# Notebook: fitting a two-helix binding face to an HPt domain

## The site and its chemical problem

The target is an HPt domain-containing protein from an unclassified Picosynechococcus; domains of this family pass phosphate along signalling chains by way of a histidine. Every effect on binding described here is a prediction read from modelled structures, not a laboratory measurement.

Target sequence: MFDDSRLAAEISLDDLMEIVSDDVEVLKDVLKSFLEDAPKLLQEMQNGLLSQDLETIERNAHTLKSNSRLFRAKIFAEQCQALEDNARQSNWSSVTVQVPKLCQNFQVIARVLTAKLEQL

Starting minibinder: QRRRIDAASKAELLKLLKSILREKLRRVFEDDFEEDADPDKKGPDEFSDDEDDDFPDYDLDDALRFLLSVLERRLAA

Co-folded model of the target and the binder:
């Protein structure tokens, strides 16, 4: 699925801005924290492939899903949900494909969020 | 009577912010994923622990924890 444009197009800061009561400085800090934390979650999932740690993959996919909902990244969150489900079900054949794919798709998300952060 | 505005007042402020943020998150998350796209959570919450139904939106709790960590850092500054 080459849908980088769909991954990017749905991202919006409108909900998050409302949640933080229009405080742009808090919004910036939330964006920065997500951009720092999400790569760590993904790295831990990659390590989980090597150590056969499905629990870490499941938990980190869930956290990444939850945080991505703040930015209306629905397609990405659905991918996180599918990975979470497959990790919970010990579906290794799917998990080994999904983790690298999620890392690749996150780079699209991160690029969009970084551009929006720079324009705040 | 207000005692101090320091650490105890920060704790009370964080409790209030948590309540406010939870309600804002509930509204946003309900609108965003109201469709039942999550079949592994679609069971009618008849869990063994019973009042663990405060657990029904683990996504909301994770997002809330994340947001509170950012706000807590700012209050400490």
């Amino acid at each position: 699925m080459f849908d980088d444009s769909r991954l990017a197009a749905e991202i919006s800061l409108d909900d998050l801005m409302e949640i933080v009561s229009d405080d742009v400085e808090v919004l910036k800090d939330v964006l920065k924290s997500f951009l720092e934390d999400a790569p760590k979650l993904l790295q831990e999932m990659q390590n989980g492939l090597l150590s056969q740690d499905l629990e870490t993959i499941e938990r980190n996919a869930h956290t990444l899903k939850s945080n991505s909902r703040l930015f209306r990244a629905k397609i990405f969150a659905e991918q996180c949900q599918a990975l979470e489900d497959n990790a919970r079900q010990s579906n290794w054949s799917s998990v080994t494909v999904q983790v690298p794919k999620l890392c690749q798709n996150f780079q699209v998300i991160a690029r969009v969020l970084t551009a929006k952060l720079e324009q705040l | 009577q207000r005692r101090r505005i320091d650490a105890a007042s920060k704790a009370e402020l964080l409790k209030l912010l948590k309540s406010i943020l939870r309600e804002k998150l509930r509204r946003v998350f309900e609108d965003d994923f109201e469709e039942d796209a999550d079949p592994d959570k679609k069971g009618p919450d008849e869990f063994s622990d019973d009042e663990d139904d405060d657990f029904p939106d683990y996504d909301l709790d994770d997002a809330l924890r994340f947001l509170l960590s950012v706000l807590e850092r700012r209050l400490a500054a």

The target site is a helical surface with three kinds of chemistry close together. Ile19, Val26, Val30, Phe34 and Leu70 offer greasy contact. Asp15, Glu18, Glu25 and Asp29 make one side acidic, while Lys65, Arg69, Arg72 and Lys74 make another side basic. A binder has to bury oil against the first group and still match charge on both sides. The starting design met this surface with two helices, called helix 1 and helix 2 below. Each round was built on the working design, meaning the best one so far.

## Helix 2 against the greasy groove, with neighbours on helix 1

The first round paired D57E + Y58F on helix 2. Carrying them, the binder was predicted to form a weaker interaction with the target than the starting design did, so the start remained the working design. Tyr58 had packed on the target's His62, whereas Phe58 made only slight contact with Arg69. Glu57 grazed Lys65, where Asp57 had no lasting contact. The backbone hydrogen bond from the binder's Phe29 to Arg69 also disappeared. Losing the aromatic contact with His62 may explain the drop, though the two mutations were not separated.

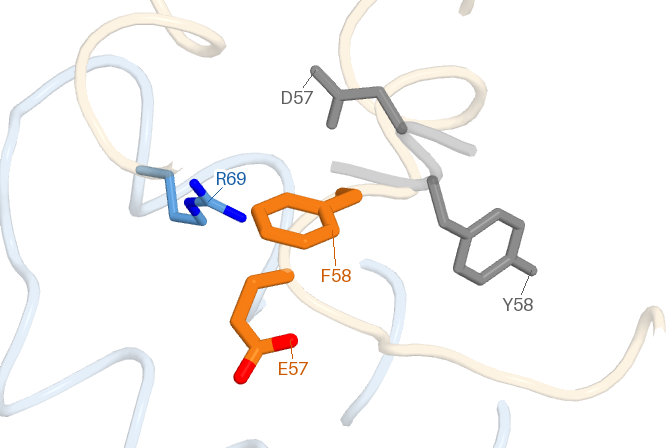
Close-up of Y58F and D57E near target Arg69, with the old side chains gray, the new ones orange and the target blue; the old binder is laid onto the new pose. Here and below, any dashes link polar atoms that lie close in one sampled model; the discussion ignores those that don't recur across predictions.

The next round took R27K on helix 1 and L67Q on helix 2. A quick pass on R27K + L67Q suggested a large loss of predicted binding, and the working design stood. Arg27 had only brushed the target's Glu18, but Leu67 had packed on Val30 and Leu70. The model could not place the variant reliably on the target. A plausible reason is that Gln67 put a polar amide where the target offers only hydrocarbon.

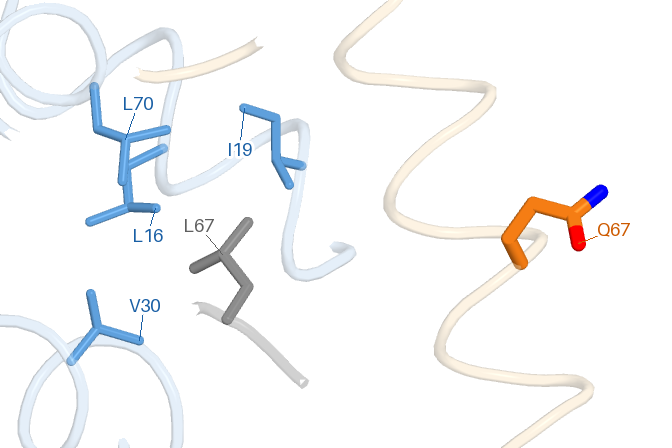
Close-up of L67Q by target Leu16, Ile19, Val30 and Leu70, with the variant laid onto the earlier design's pose.

Then came K24Q + F66M + V70N. With these in place, the target was predicted to be engaged far worse than by the working design, which was kept. Lys24, on helix 1, had used its side chain to hydrogen-bond the backbone of Glu18 while packing on Ile19. On helix 2, Phe66 had filled the space between Val30, Ser33, Phe34, Asn67 and Leu70, and Val70 had packed on Asp29 and Val30. None of these contacts could be assigned with confidence afterwards. Swapping a broad aromatic for a thinner chain and a valine for a polar amide probably weakened the greasy core, but the round cannot divide the blame.

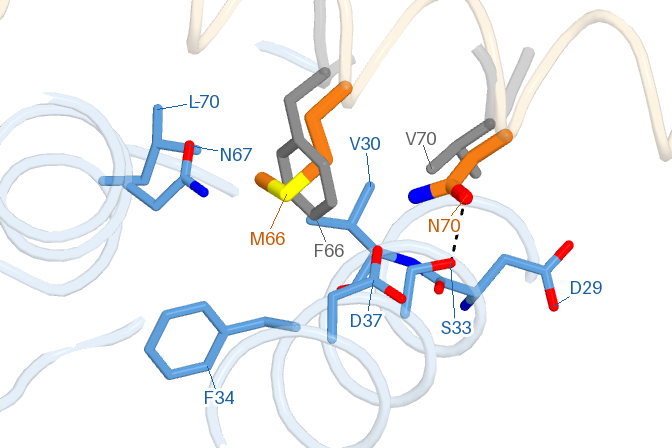
Close-up of F66M and V70N among target Asp29, Val30, Ser33, Phe34, Asp37, Asn67 and Leu70.

Position 70 was tested again with R27K + V70R. Carrying this pair, the binder was expected to interact far more weakly than the working design, so nothing was carried forward. Val70 had rested on the target's Asp29 and Val30, and the variant had no dependable placement there. Arginine could in principle attract Asp29, but it is also long and charged beside Val30, which may be why it did not suit. R27K was present as well, so the evidence against Arg70 is not isolated.

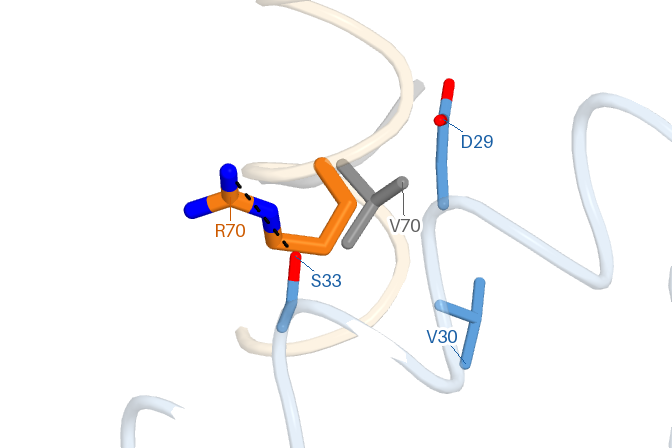
Close-up of V70R beside target Asp29, Val30 and Ser33.

The following round joined D38E, in the loop, to V70A. A quick pass on D38E + V70A pointed to weaker predicted binding, and the working design was unchanged. Residue 38 had no lasting target contact in either form. Ala70 still packed on Val30 but no longer on Asp29. The smaller side chain covering less of the target is the likelier cause, since the loop mutation sat away from the contacts.

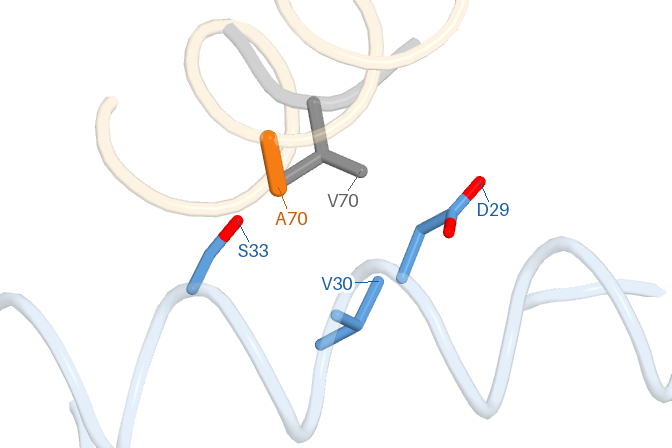
Close-up of V70A beside target Asp29, Val30 and Ser33.

## The polar edge of helix 1

Attention moved to helix 1 with K24N + D32Q. With both in place, the target was predicted to be engaged better than by the working design, and this pair became the new working design. The side chain of Asn24 hydrogen-bonded the backbone of Ile19 and also Ser21, while keeping the packing on Ile19; it gave up Lys24's bond to the backbone of Glu18. Asp32 had only grazed Arg69. Gln32 instead hydrogen-bonded Asp15 and the backbone of Arg69, and packed on Lys74. Nearby, Leu25 gained packing on Ile19 and Val28 on Glu18, although Phe29 lost its backbone bond to Arg69. A neutral amide probably sits more easily than an acid beside Asp15, but the gain belongs to the pair.

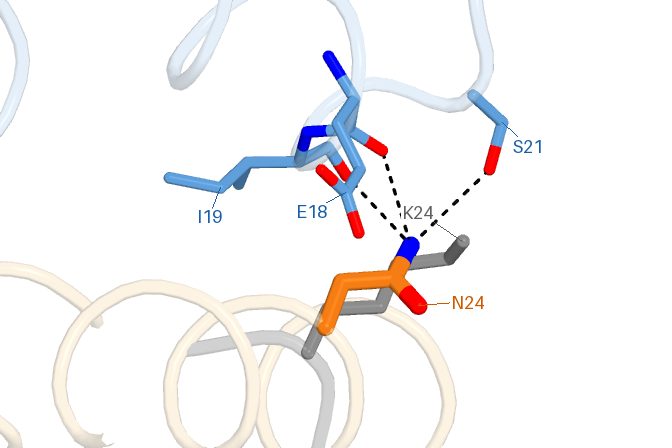
Close-up of K24N beside target Glu18, Ile19 and Ser21.

## The far end of helix 2

On this improved background, V70Y + R73N was tried. Carrying it, the binder was predicted to hold the target much less strongly than the working design, which was retained. Val70 had packed on Asp29 and Val30, and Arg73 had hydrogen-bonded Ser33. Neither contact survived in a reliable model. Tyrosine is much larger than valine, so crowding is a reasonable suspicion, with the loss of Arg73 a possible contributor.

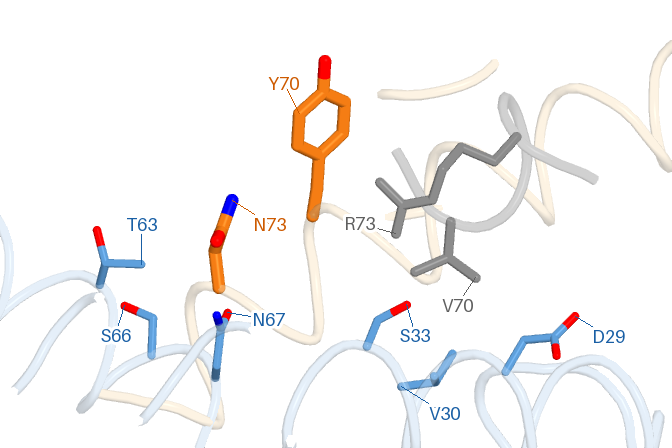
Close-up of V70Y and R73N near target Asp29, Val30, Ser33, Thr63, Ser66 and Asn67, with the variant laid onto the earlier design's pose.

Next was F33Y on helix 1 with R74I on helix 2. A quick pass on F33Y + R74I looked neutral for predicted binding, and the working design did not change. Phe33 had packed on Arg69, which Tyr33 only grazed. Arg74 had packed on Glu25, Val26 and Asp29 and formed a salt bridge with Asp29; Ile74 kept the packing on Val26 and Asp29 but lost the salt bridge. Asp59 gained packing on Ser66. Greasy contact with Val26 may have offset some of the lost charge pairing.

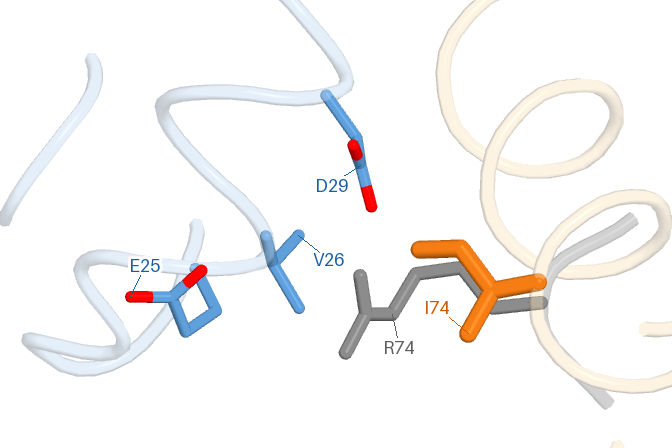
Close-up of R74I beside target Glu25, Val26 and Asp29.

Position 74 returned in Y58N + R74F. With these in place, the target was predicted to be engaged worse than by the working design, so they were set aside. Phe74 packed on Glu25, Val26 and Asp29 as Arg74 had, without the salt bridge to Asp29. Tyr58's packing on His62 shrank to slight contact between Asn58 and His62 and Ser66. Lost aromatic surface at 58 is one candidate, and lost charge at 74 is another.

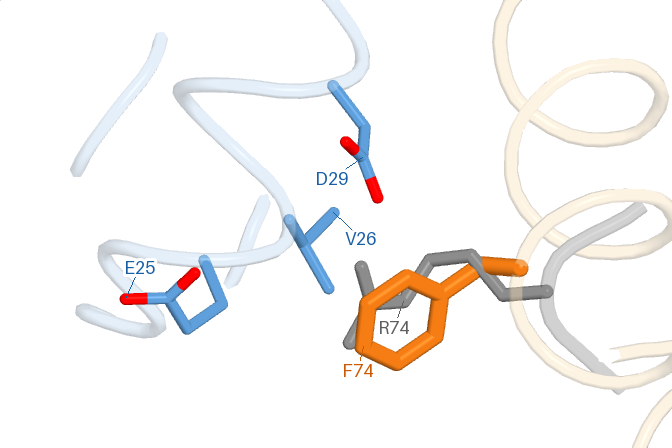
Close-up of R74F beside target Glu25, Val26 and Asp29.

A63F + R74Y followed, both on helix 2. Carrying them, the binder was expected to bind far more weakly than the working design, which stayed in force. Ala63 had lain lightly against Ser66, Asn67 and Leu70, and Arg74 had made its usual packing and salt bridge. The variant could not be docked with confidence. Phenylalanine is far bulkier than alanine, so a clash at this close approach is likely, though R74Y was not tested apart from it here.

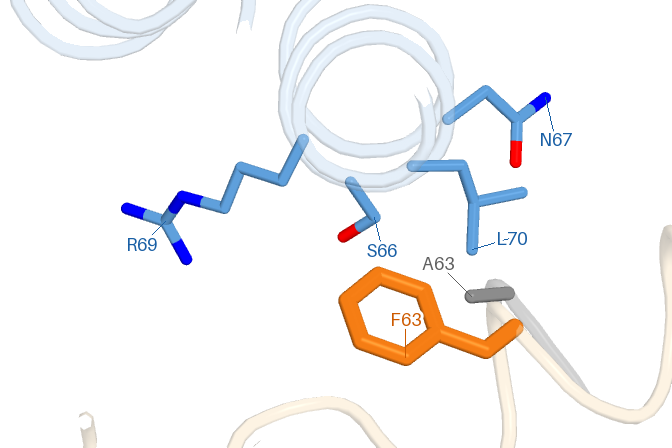
Close-up of A63F among target Ser66, Asn67, Arg69 and Leu70.

## The basic patch and the helix 1 approach

D59E + L67V came next. A quick pass on this pair indicated better predicted binding, and it was carried forward as the working design. Glu59 kept Asp59's salt bridges with Lys65 and Arg69, and its backbone now hydrogen-bonded Ser66. Val67 still packed on Val30 and Leu70. Around them, Tyr58 gained a backbone hydrogen bond to His62, Asp62 packed on Thr63 but lost its bond to His62, and Ala63 packed on Ser66, while Arg74 lost its packing on Asp29. Both mutations preserved the character of the original residue, charge in one case and grease in the other, which may be why the site accepted them.

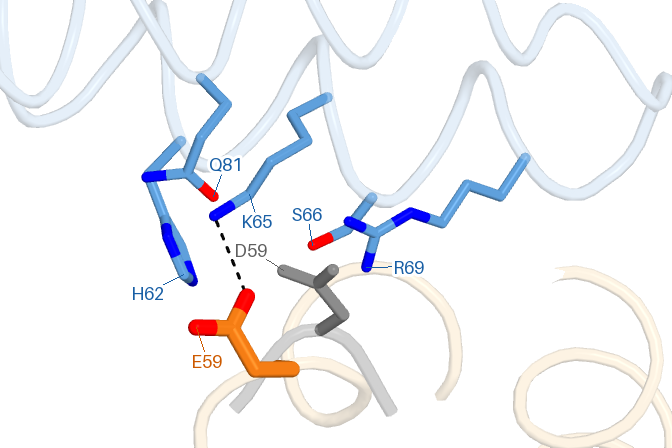
Close-up of D59E near target His62, Lys65, Ser66, Arg69 and Gln81.

Helix 1 was revisited with V28S + D31E. With this pair in place, the target was predicted to be engaged far worse than by the working design, and the pair was dropped. Val28 had packed on Asp15, Glu18 and Ile19; Ser28 hydrogen-bonded Asp15 but packed only on Ile19. Glu31 brought a negative charge close to Asp15, where Asp31 had made no lasting contact. Arg27 lost its salt bridge with Glu18, Phe29 its packing on Leu70, and Glu35 its salt bridge with Arg72, despite new packing by Glu59 on Lys65 and Arg74 on Asp29. Less greasy surface and added acid repulsion both fit the result.

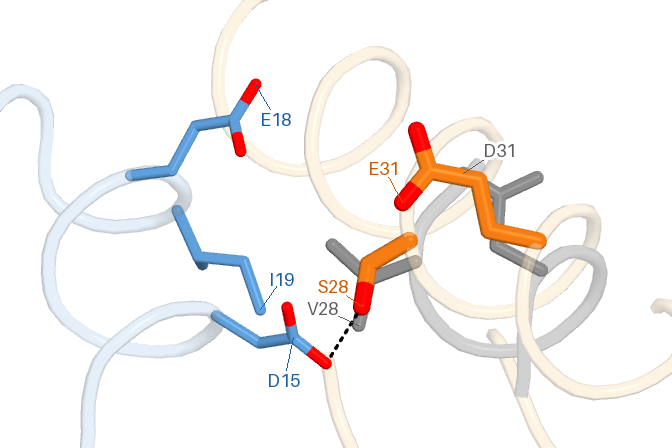
Close-up of V28S and D31E beside target Asp15, Glu18 and Ile19.

## Val26, the acidic end and the basic patch again

The next combination was E30K + P39D + L71Y. Carrying it, the binder was predicted to form a stronger interaction than the working design, and it became the new one. Residues 30 and 39 had no lasting target contact before or after. Leu71 had packed on Val26, and Tyr71 did the same. The contacts do not explain the gain, and no single mutation can be credited.

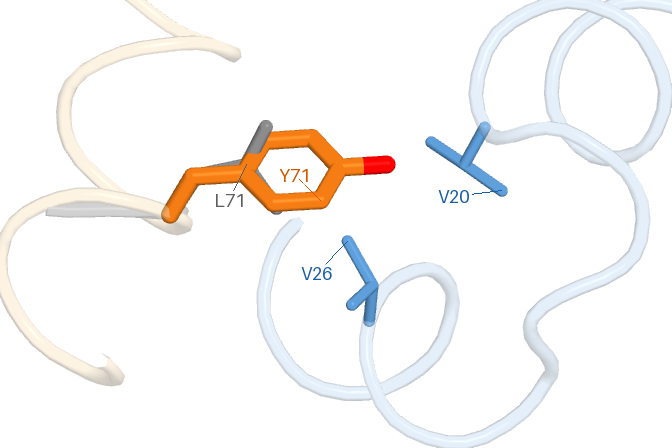
Close-up of L71Y beside target Val20 and Val26.

F55M, in the loop, was then paired with R74Y. A quick pass on F55M + R74Y suggested weaker predicted binding, so the working design stayed. Phe55's slight contact with Arg69 vanished. Tyr74 hydrogen-bonded Asp29 and the backbone of Glu25 and packed on Val26 and Asp29, but the salt bridge to Asp29 was gone. Hydrogen bonds from a neutral side chain may not have repaid that lost charge pairing.

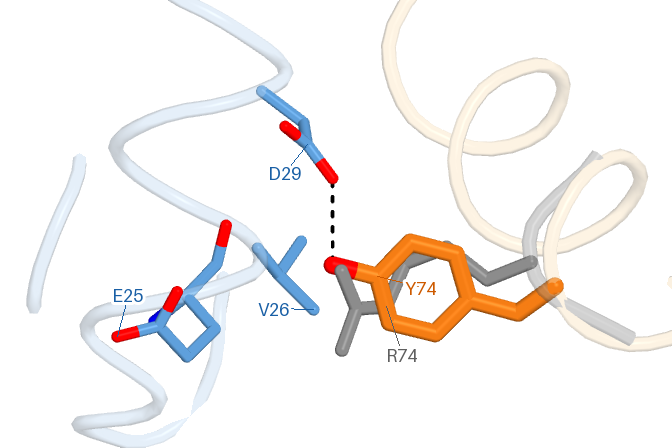
Close-up of R74Y beside target Glu25, Val26 and Asp29.

E59K + V67M tested the basic patch and the groove together. With them in place, the target was predicted to be engaged worse than by the working design, which was kept. Glu59's salt bridges with Lys65 and Arg69 and its backbone bond to Ser66 gave way to a slight touch between Lys59 and Ser66. Met67 packed on Leu16 as well as Val30 and Leu70. Leu21 lost its packing on Ile19, and Ala63 its packing on Leu70. A positive charge facing a basic patch is the simplest explanation, though Met67 may have contributed.

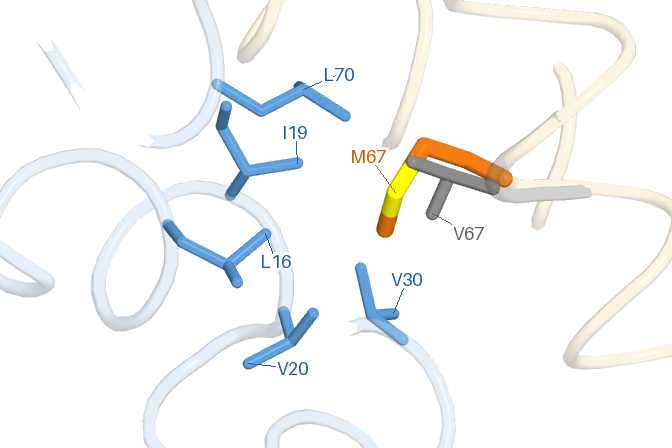
Close-up of V67M among target Leu16, Ile19, Val20, Val30 and Leu70.

## The outer edges of both helices

L21V on helix 1 was joined by S48T in the loop. Carrying L21V + S48T, the binder was predicted to match the working design, which was left as it was. Val21 made only slight contact with Ile19, where Leu21 had packed. Residue 48 had no lasting contact in either form. Asn24's side chain gained a hydrogen bond to the backbone of Glu18, while Val67 lost packing on Val30. These small shifts may have balanced out.

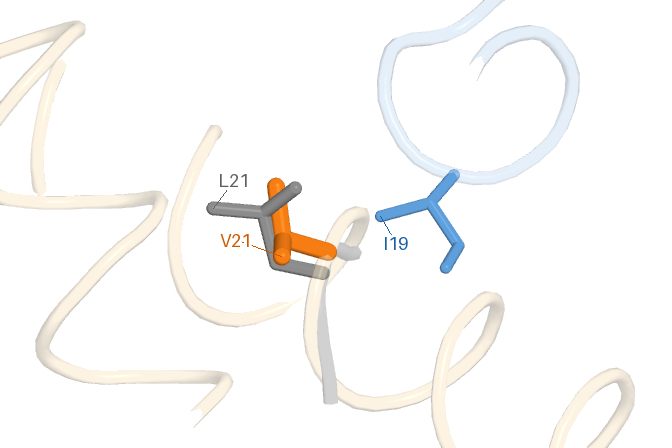
Close-up of L21V beside target Ile19.

Last came D36V on helix 1 and D62P on helix 2. A quick pass on D36V + D62P appeared neutral for predicted binding, and the working design was not replaced. Asp36 had formed a salt bridge with Lys74 but sat near the like charge of Glu78; Val36 made no lasting contact. Pro62 packed on Thr63 and Ser66 without Asp62's hydrogen bond to Thr63. Ala63 gained a backbone hydrogen bond to Ser66, and Val67 lost packing on Val30. Removing an attraction and a repulsion together at 36 may have cost little.

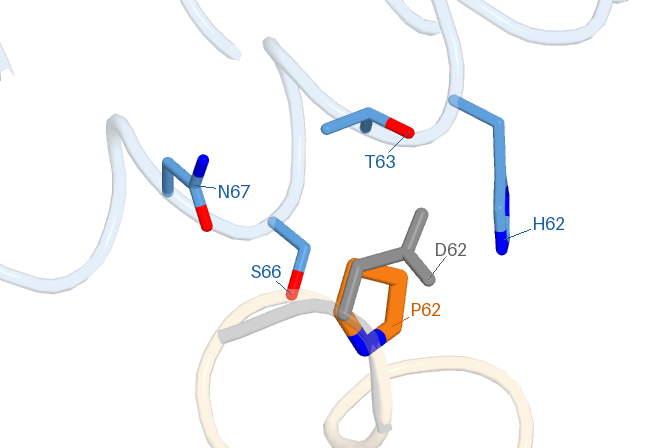
Close-up of D62P near target His62, Thr63, Ser66 and Asn67.

## The design that emerged

The best design was the one carrying K24N + D32Q + D59E + L67V + E30K + P39D + L71Y, predicted to bind far better than the start, with a confidently modelled interface.

Final design: QRRRIDAASKAELLKLLKSILRENLRRVFKDQFEEDADDDKKGPDEFSDDEDDDFPDYELDDALRFVLSVYERRLAA

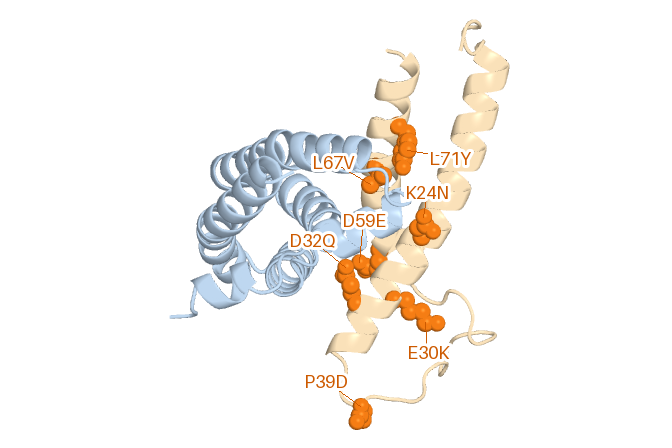
The whole final complex, with the target pale blue, the binder pale orange and the side chains that differ from the start shown as orange spheres.

## What this target wants from a binder

The predictions favor a greasy strip on helix 2. Position 70 is the clearest case: valine suited Asp29 and Val30, while alanine, asparagine, arginine and tyrosine all appeared in weaker designs. Position 67 took leucine or valine, whereas glutamine and methionine came only in losing pairs. Phe66 filled the groove, and Ala63 stayed small where the helices meet closely. Tyr58 is worth keeping against His62, since both replacements accompanied losses.

Around that strip, the predictions favor matched charge. An acid at 59 suited Lys65 and Arg69, and lysine there is best avoided. Arg74 paired with Asp29; phenylalanine and tyrosine came with losses, but isoleucine was tolerated alongside F33Y, so the salt bridge may not be essential. On helix 1, the amides Asn24 and Gln32 suited the polar edge, Val28 served Ile19, and extra acid near Asp15 looks unwise. Positions 21, 33, 36 and 62 seemed more forgiving in the pairs tried. Most mutations travelled in company, so these preferences are best tested one at a time.